# Mutational analysis of a minibinder against a Bacillota 8-oxo-dGTP diphosphatase

The surface covered by the binder is a patch of loops and strands on 8-oxo-dGTP diphosphatase from Bacillota, where aromatic and proline rings lie among charged side chains. The binder is a 63-residue miniprotein with three helices.

Target sequence: MKTIHVAAAIIQRDGKIMIAKRGYGPFKGLYEFPGGKLEPGETAREALKRELQEELHANIAIERFFYHAHYLYPDFILEMDCYLCHLLDDHLTLLEHLDYRWIEPQADHDDIQWVPADRQVIEEIQKQGV

Starting binder sequence: NPEEEARNREEARTIVEALFRQVEAEGAPDDAALFFERFRQIMRGTPNPGLRDALLDVLIEYI

The predicted pose of the binder on its target:
Amino acid sequence: MKTIHVAAAIIQRDGKIMIAKRGYGPFKGLYEFPGGKLEPGETAREALKRELQEELHANIAIERFFYHAHYLYPDFILEMDCYLCHLLDDHLTLLEHLDYRWIEPQADHDDIQWVPADRQVIEEIQKQGV
Amino acid sequence: NPEEEARNREEARTIVEALFRQVEAEGAPDDAALFFERFRQIMRGTPNPGLRDALLDVLIEYI
Repeated sequence: MKTIHVAAAIIQRDGKIMIAKRGYGPFKGLYEFPGGKLEPGETAREALKRELQEELHANIAIERFFYHAHYLYPDFILEMDCYLCHLLDDHLTLLEHLDYRWIEPQADHDDIQWVPADRQVIEEIQKQGV
Repeated sequence: NPEEEARNREEARTIVEALFRQVEAEGAPDDAALFFERFRQIMRGTPNPGLRDALLDVLIEYI
């Protein structure tokens, strides 16, 4: 079974975290923490900075590792390294995502439909705090 | 062989993108679950190992 390695950014600002709605693929319309697959020779941190620029024109500083999510899909395994980040400026441009939101992580957000792996991440954020 | 790999990848992309359109058009309550169910059916019906690998590689581009 093939394993894919991705990095995801938990971007914090003013007590909120940023989530983005996917614009394509089997999870189109579901919310995620933005990021993407590592390229050959790339560290997770390098991948994250590159992906955020490509997807959102976002300039991030990575503060620390937060959580490793492990999710079994029917045909592959997802290994996702999640990092706490902040924006170096306030500019975000929707280049691939349909929308983004700033949410209070501890509040109840019944209206959010999550990508399955990213549901694990929000649950861990709620459990540990950020 | 690179030419065969390129053909398989192009065919796989056509198949996967057609599947996205079919699932979206059906308007199921859980499009992702329907997509993966149908994708598994396609995989079971695809004996060529090169095309099977290409199908998975293309799917992963969309994850």

All structures and outcomes described here are computed predictions that have not been verified by measurement. Each design mutates the parent, meaning the best binder up to that point, and is compared with it. Mutations carry forward only when a design becomes the parent.

## The Pro26 loop and the Ile4 strand of the target

For binding to the target, Phe20→Asn is predicted to be harmful. In the parent, this helix 1 ring rests against target Gly25, whereas the mutant cannot be placed reliably. Glycine leaves the loop backbone exposed, and a small polar amide probably covers it less well than a hydrophobic group.

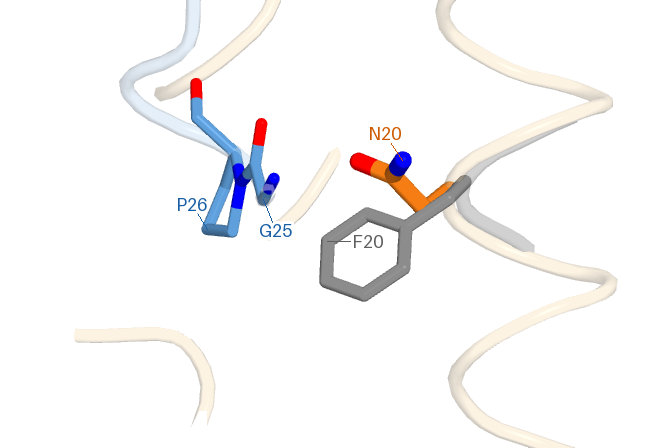
Phe20→Asn beside target Gly25 and Pro26, with the old side chain in gray, the new one in orange and target residues in blue. Each close-up shows one of several predicted models, with close polar atoms joined by dashes; the description keeps to bonds found in a majority of the models.

Phe36→Ser is likely, relative to the parent, to be highly detrimental to binding. The phenylalanine projects from helix 2 onto target Pro26 and Phe27. No dependable binding mode emerges with serine, which presumably lacks the nonpolar bulk to engage these rings.

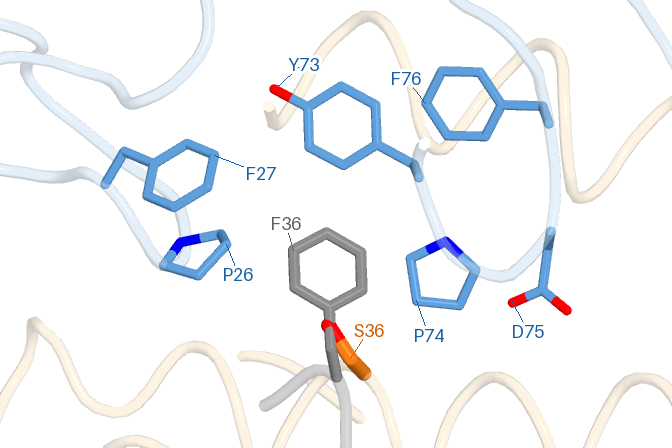
Phe36→Ser with target Pro26, Phe27 and Tyr73 through Phe76.

The Ile60→Phe variant is predicted to engage the target more strongly than the parent does, and becomes the new parent. On helix 3, isoleucine contacts target Lys2, Ile4 and Lys37, with a backbone hydrogen bond to the last. Phenylalanine gives up Lys37, retains the others and reaches target Thr3 and Phe76. Elsewhere, binder Phe36 meets target Phe76, binder Met43 meets target Asp75, and binder Asp53 forms a salt bridge with target Lys2. The larger ring may thus help seat both helices 2 and 3.

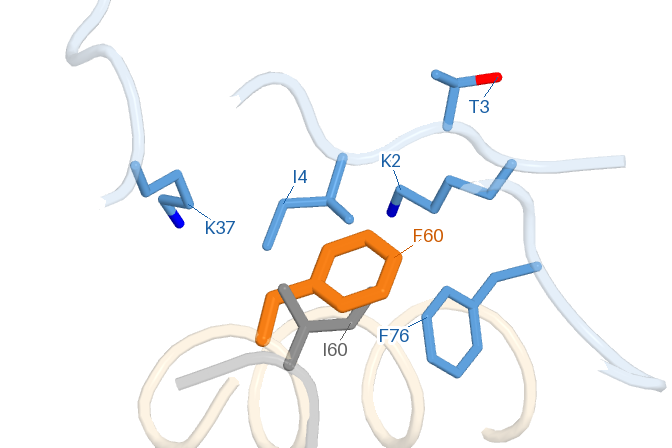
Ile60→Phe with target Lys2, Thr3, Ile4, Lys37 and Phe76.

Ile63→Val is expected to render the binder far less potent at binding the target. The terminal isoleucine lies against target Ile4 and Phe76, and its backbone hydrogen-bonds to target Arg22. Valine keeps the latter two partners but exchanges Ile4 for target Pro26 and Phe27, while binder Leu56 separates from target Phe76. Removing a single methylene appears to unsettle this hydrophobic cluster.

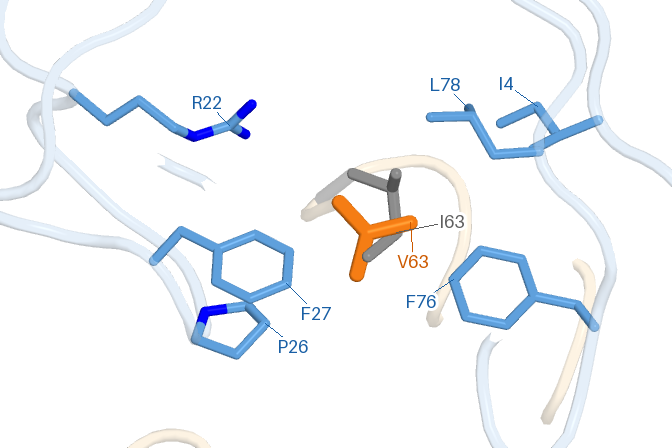
Ile63→Val with target Ile4, Arg22, Pro26, Phe27, Phe76 and Leu78.

For binding, Pro2→Glu + Asp30→Val is predicted to be inconsequential. Binder position 2, in helix 1, makes no lasting contact as either residue. Valine in the binder loop at position 30 newly touches target Pro26, but the added nonpolar contact brings no evident benefit in this pairing.

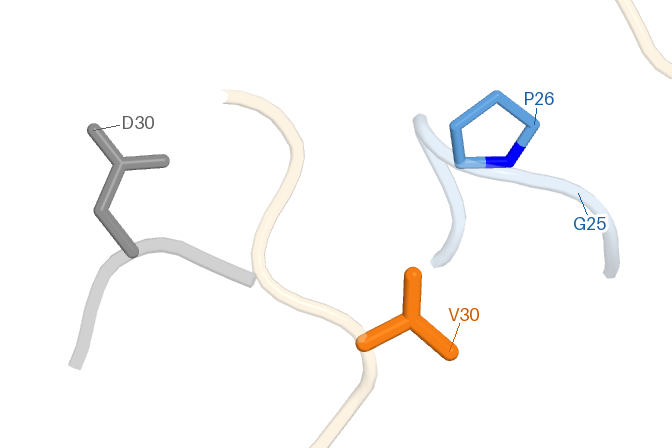
Asp30→Val near target Gly25 and Pro26, with the old binder superimposed on the new pose.

Relative to the parent, Phe35→Trp is likely detrimental to binding. Either ring on helix 2 leans on target Pro26, but with tryptophan the adjacent binder Phe36 loses target Tyr73. The bulkier indole finds no new partner and may disturb its neighbor's fit.

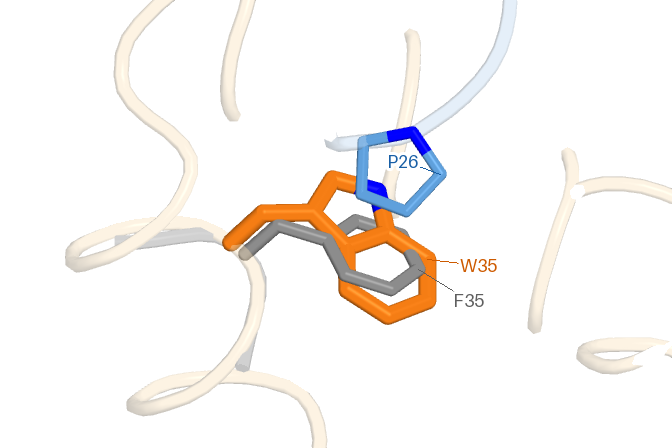
Phe35→Trp beside target Pro26.

## Helices 2 and 3 at the target's loops and N-terminus

The Phe36→Leu + Leu59→Glu variant is predicted to engage the target much less strongly than the parent does. Binder Phe36 spans target Pro26, Phe27, Tyr73 and Phe76, and binder Leu59 on helix 3 also meets Phe76. The mutant's placement is uncertain. Loss of the ring and a new charge beside an aromatic patch are both plausible causes, and this design does not separate them.

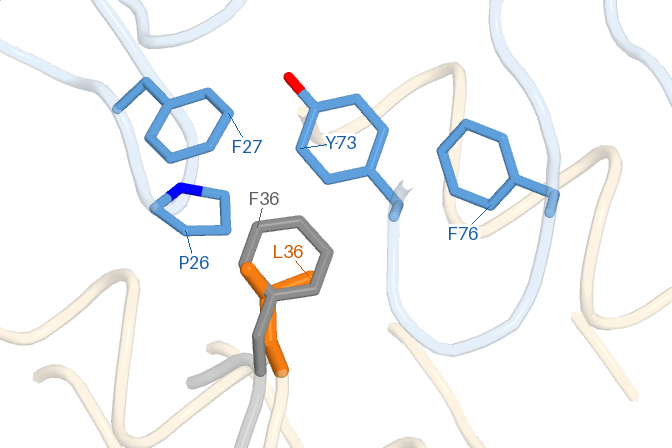
Phe36→Leu with target Pro26, Phe27, Tyr73 and Phe76.

Arg40→Ser is expected to make the binder more potent at binding, and this design becomes the parent. The helix 2 arginine lies along target Pro74, whereas serine hydrogen-bonds to target Asp75. A short hydroxyl-bearing side chain seems well matched to this carboxylate, enough to outweigh the loss of the salt bridge between binder Asp53 and target Lys2.

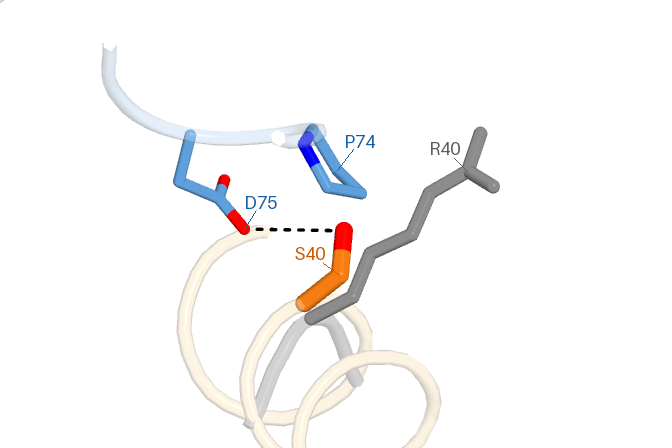
Arg40→Ser with target Pro74 and Asp75.

For binding to the target, Asp53→Glu is computed to make little difference. The helix 3 aspartate only grazes target Lys2, and the longer glutamate forms a salt bridge with it. The cost of shedding water from the charges may offset their attraction.

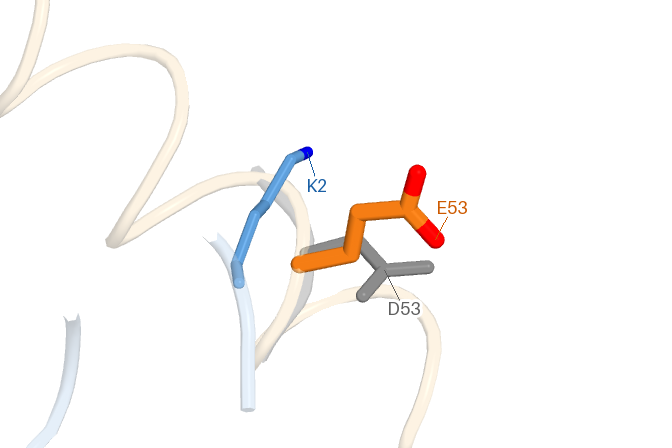
Asp53→Glu beside target Lys2.

Ala32→Tyr + Asp53→Ser is likely neutral for binding relative to the parent. Alanine on helix 2 touches target Phe27, and tyrosine extends this to target Pro26, Leu30 and Pro116. Serine turns a glancing contact with target Lys2 into a hydrogen bond, and binder Phe36 gains target Pro74. The contacts do not explain why this larger footprint brings no advantage.

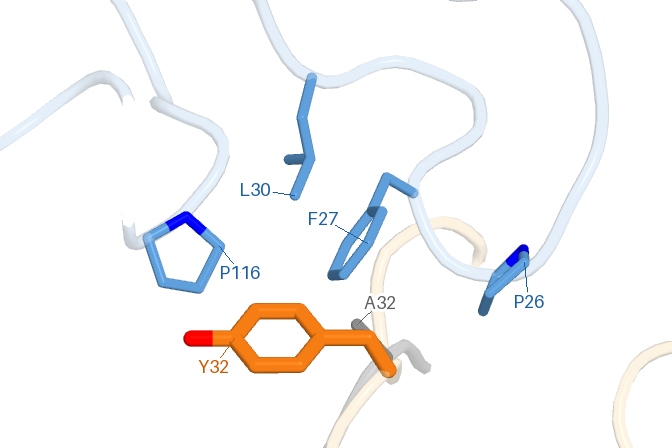
Ala32→Tyr with target Pro26, Phe27, Leu30 and Pro116.

The Asp57→Gln variant is modelled as engaging the target about as strongly as the parent does. The neutral amide on helix 3 reduces a salt bridge with target Lys2 to a marginal contact. Binder Asp53 pairs with the lysine instead, suggesting that these acids, one helical turn apart, can substitute for each other.

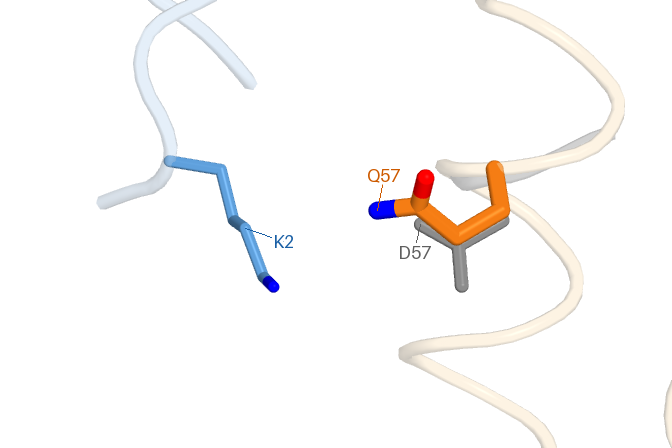
Asp57→Gln beside target Lys2.

Phe39→Arg is predicted to leave the binder far less potent at binding. This helix 2 phenylalanine only brushes target Asp75, and the mutant has no well-defined position on the target. So slight a contact does not account for the effect; the ring may instead support the binder's own helical packing, a role poorly suited to a charge.

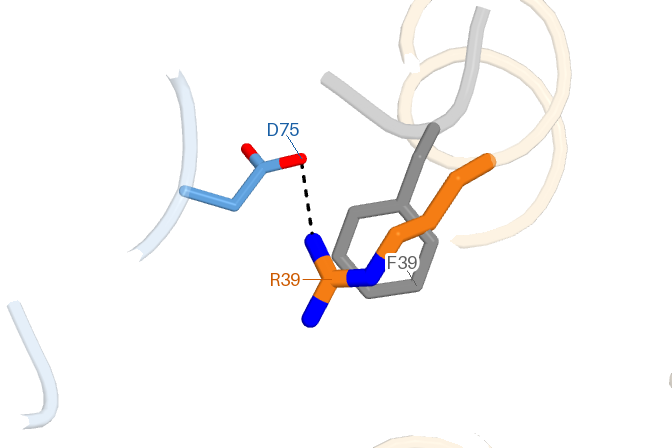
Phe39→Arg near target Asp75.

For binding, Ser40→Val is expected to be very harmful. Valine lacks the hydroxyl that bonds to target Asp75, and the complex cannot be modelled with confidence. Size alone is an unlikely cause, since the larger arginine is accommodated. A nonpolar, β-branched side chain may suit neither the nearby carboxylate nor the helix.

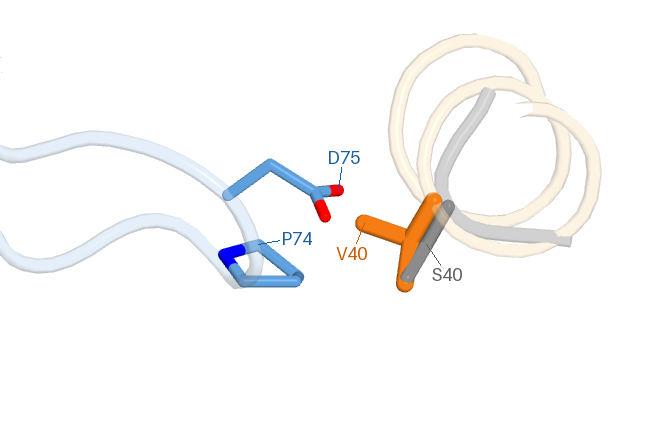
Ser40→Val with target Pro74 and Asp75, the variant superimposed on the earlier design's pose.

Phe39→Met + Leu56→Tyr is likely to weaken binding relative to the parent. Methionine loses the faint contact with target Asp75. On helix 3, leucine meets target Lys2, Asp75 and Phe76; tyrosine leaves Phe76 and adds hydrogen bonds to the Asp75 backbone and side chain. Binder Phe36 gains target Pro74, and target Lys2 switches its salt bridge from binder Asp57 to Asp53. The new polar bonds may fail to repay lost hydrophobic packing, although neither mutation can be blamed alone.

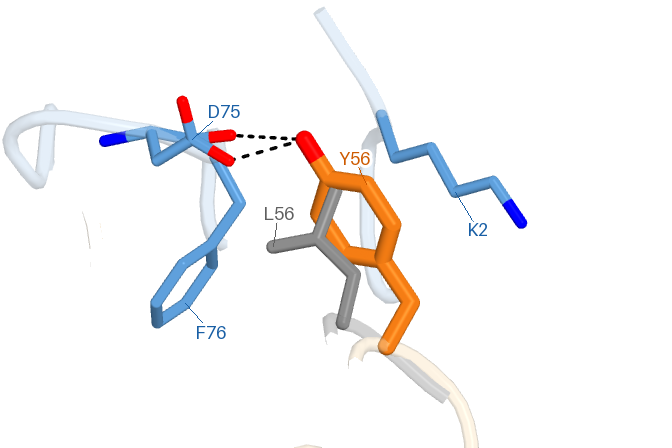
Leu56→Tyr with target Lys2, Asp75 and Phe76.

## The interface edges and the binder's outer surface

The Phe20→Leu + Asp31→Pro variant is predicted to engage the target more strongly than the parent does, and replaces it. Leucine preserves the contacts with target Gly25 and Pro26, and binder Glu24 regains the salt bridge to target Lys28 seen in the starting design. Binder position 31 has no persistent target contact before or after. Leucine, hydrophobic unlike asparagine, may fit the loop well, and proline may stabilize the start of helix 2, but their contributions are not separable.

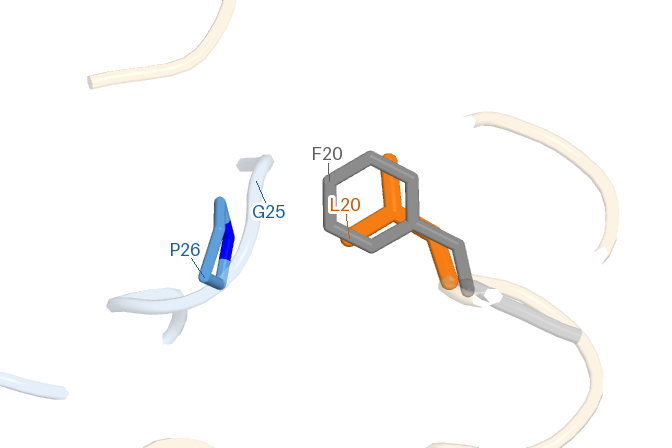
Phe20→Leu with target Gly25 and Pro26.

Gln22→Lys + Gly45→Ala is expected to leave the binder about equally potent at binding. These positions, in helices 1 and 2 respectively, form no stable contact with the target in either design, which probably explains the tolerance.

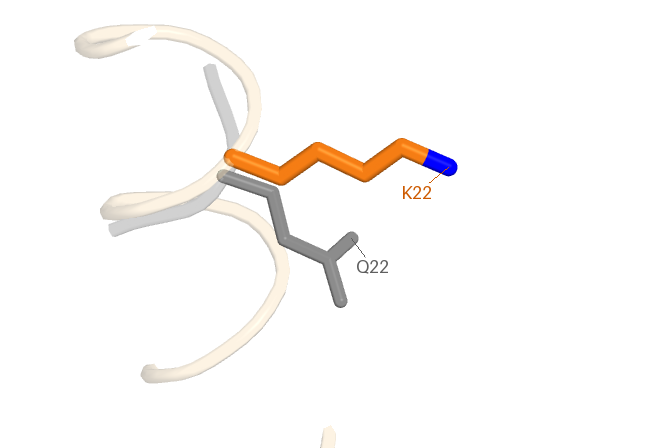
Gln22→Lys, with no target residue near enough to be drawn.

For binding to the target, Tyr62→His is predicted to be of little consequence. The helix 3 tyrosine covers target Tyr24 and Gly25 and hydrogen-bonds through its backbone to target Arg22. Histidine retains only the backbone bond, suggesting that the ring contacts contribute little.

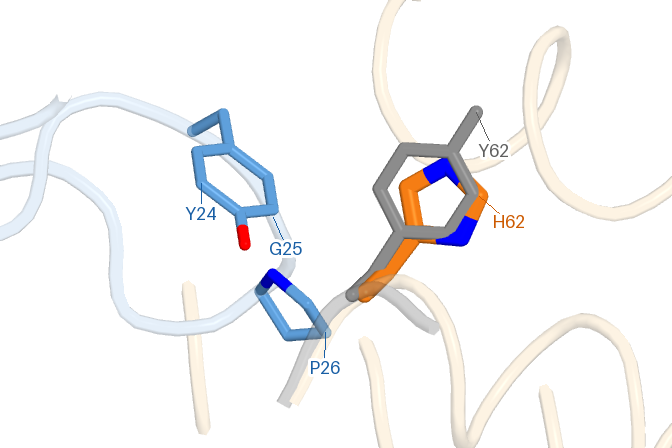
Tyr62→His with target Tyr24, Gly25 and Pro26.

Relative to the parent, Asp53→Ser + Asp57→Glu is likely neutral for binding. Serine hydrogen-bonds to target Lys2, which binder Asp53 scarcely reaches, and glutamate maintains the salt bridge from position 57. The flexible lysine appears to accept several arrangements of polar partners.

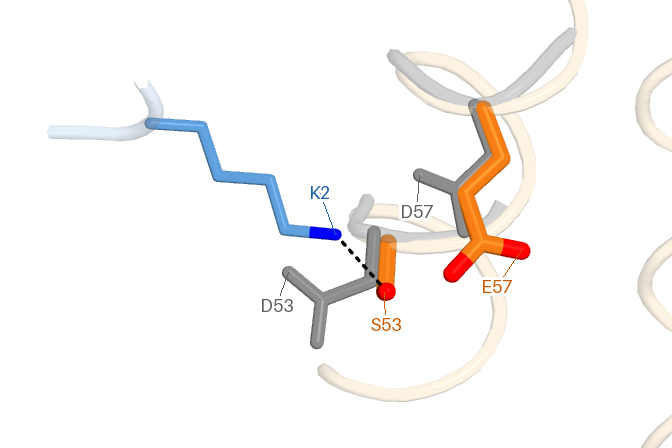
Asp53→Ser + Asp57→Glu beside target Lys2.

## The interface as a whole

The best design carries Phe20→Leu + Asp31→Pro + Arg40→Ser + Ile60→Phe. It is predicted to bind far better than the starting design, and its interface is modelled with confidence.

Final binder sequence: NPEEEARNREEARTIVEALLRQVEAEGAPDPAALFFERFSQIMRGTPNPGLRDALLDVLFEYI

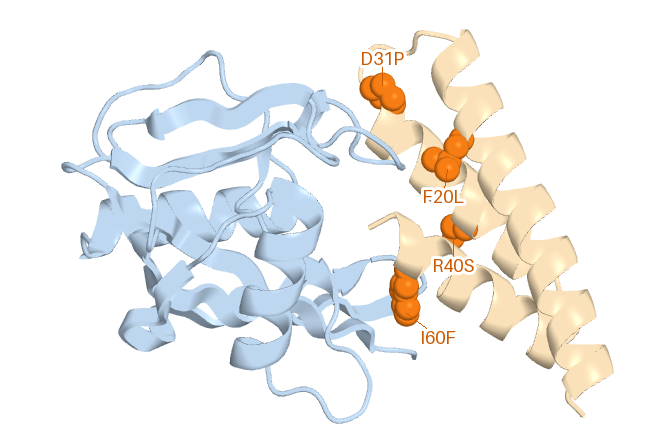
The whole final complex, with the target in pale blue, the binder in pale orange and side chains that differ from the start as orange spheres.

The predictions favor a hydrophobic center over target Ile4, Pro26, Phe27, Tyr73 and Phe76. On the binder, this means phenylalanine at 36 and 60 and isoleucine at 63, alongside Leu56 and Leu59, which are varied only together with other positions. Target Gly25 and Pro26 are best covered by a hydrophobic residue at binder position 20 and phenylalanine at 35. Binder Phe39 is favored despite making little direct contact.

Among polar interactions, the clearest predicted preference is for serine at binder position 40, bonded to target Asp75. The best design also pairs binder Glu24 with target Lys28 and binder Asp57 with target Lys2, although other polar arrangements at binder positions 53 and 57 do about as well.

The predictions disfavor small polar residues at binder positions 20 and 36, tryptophan at 35, arginine at 39, and valine at 40 or 63. Extra contacts at the edges bring no clear predicted gain on their own, so the close fit of the center takes priority.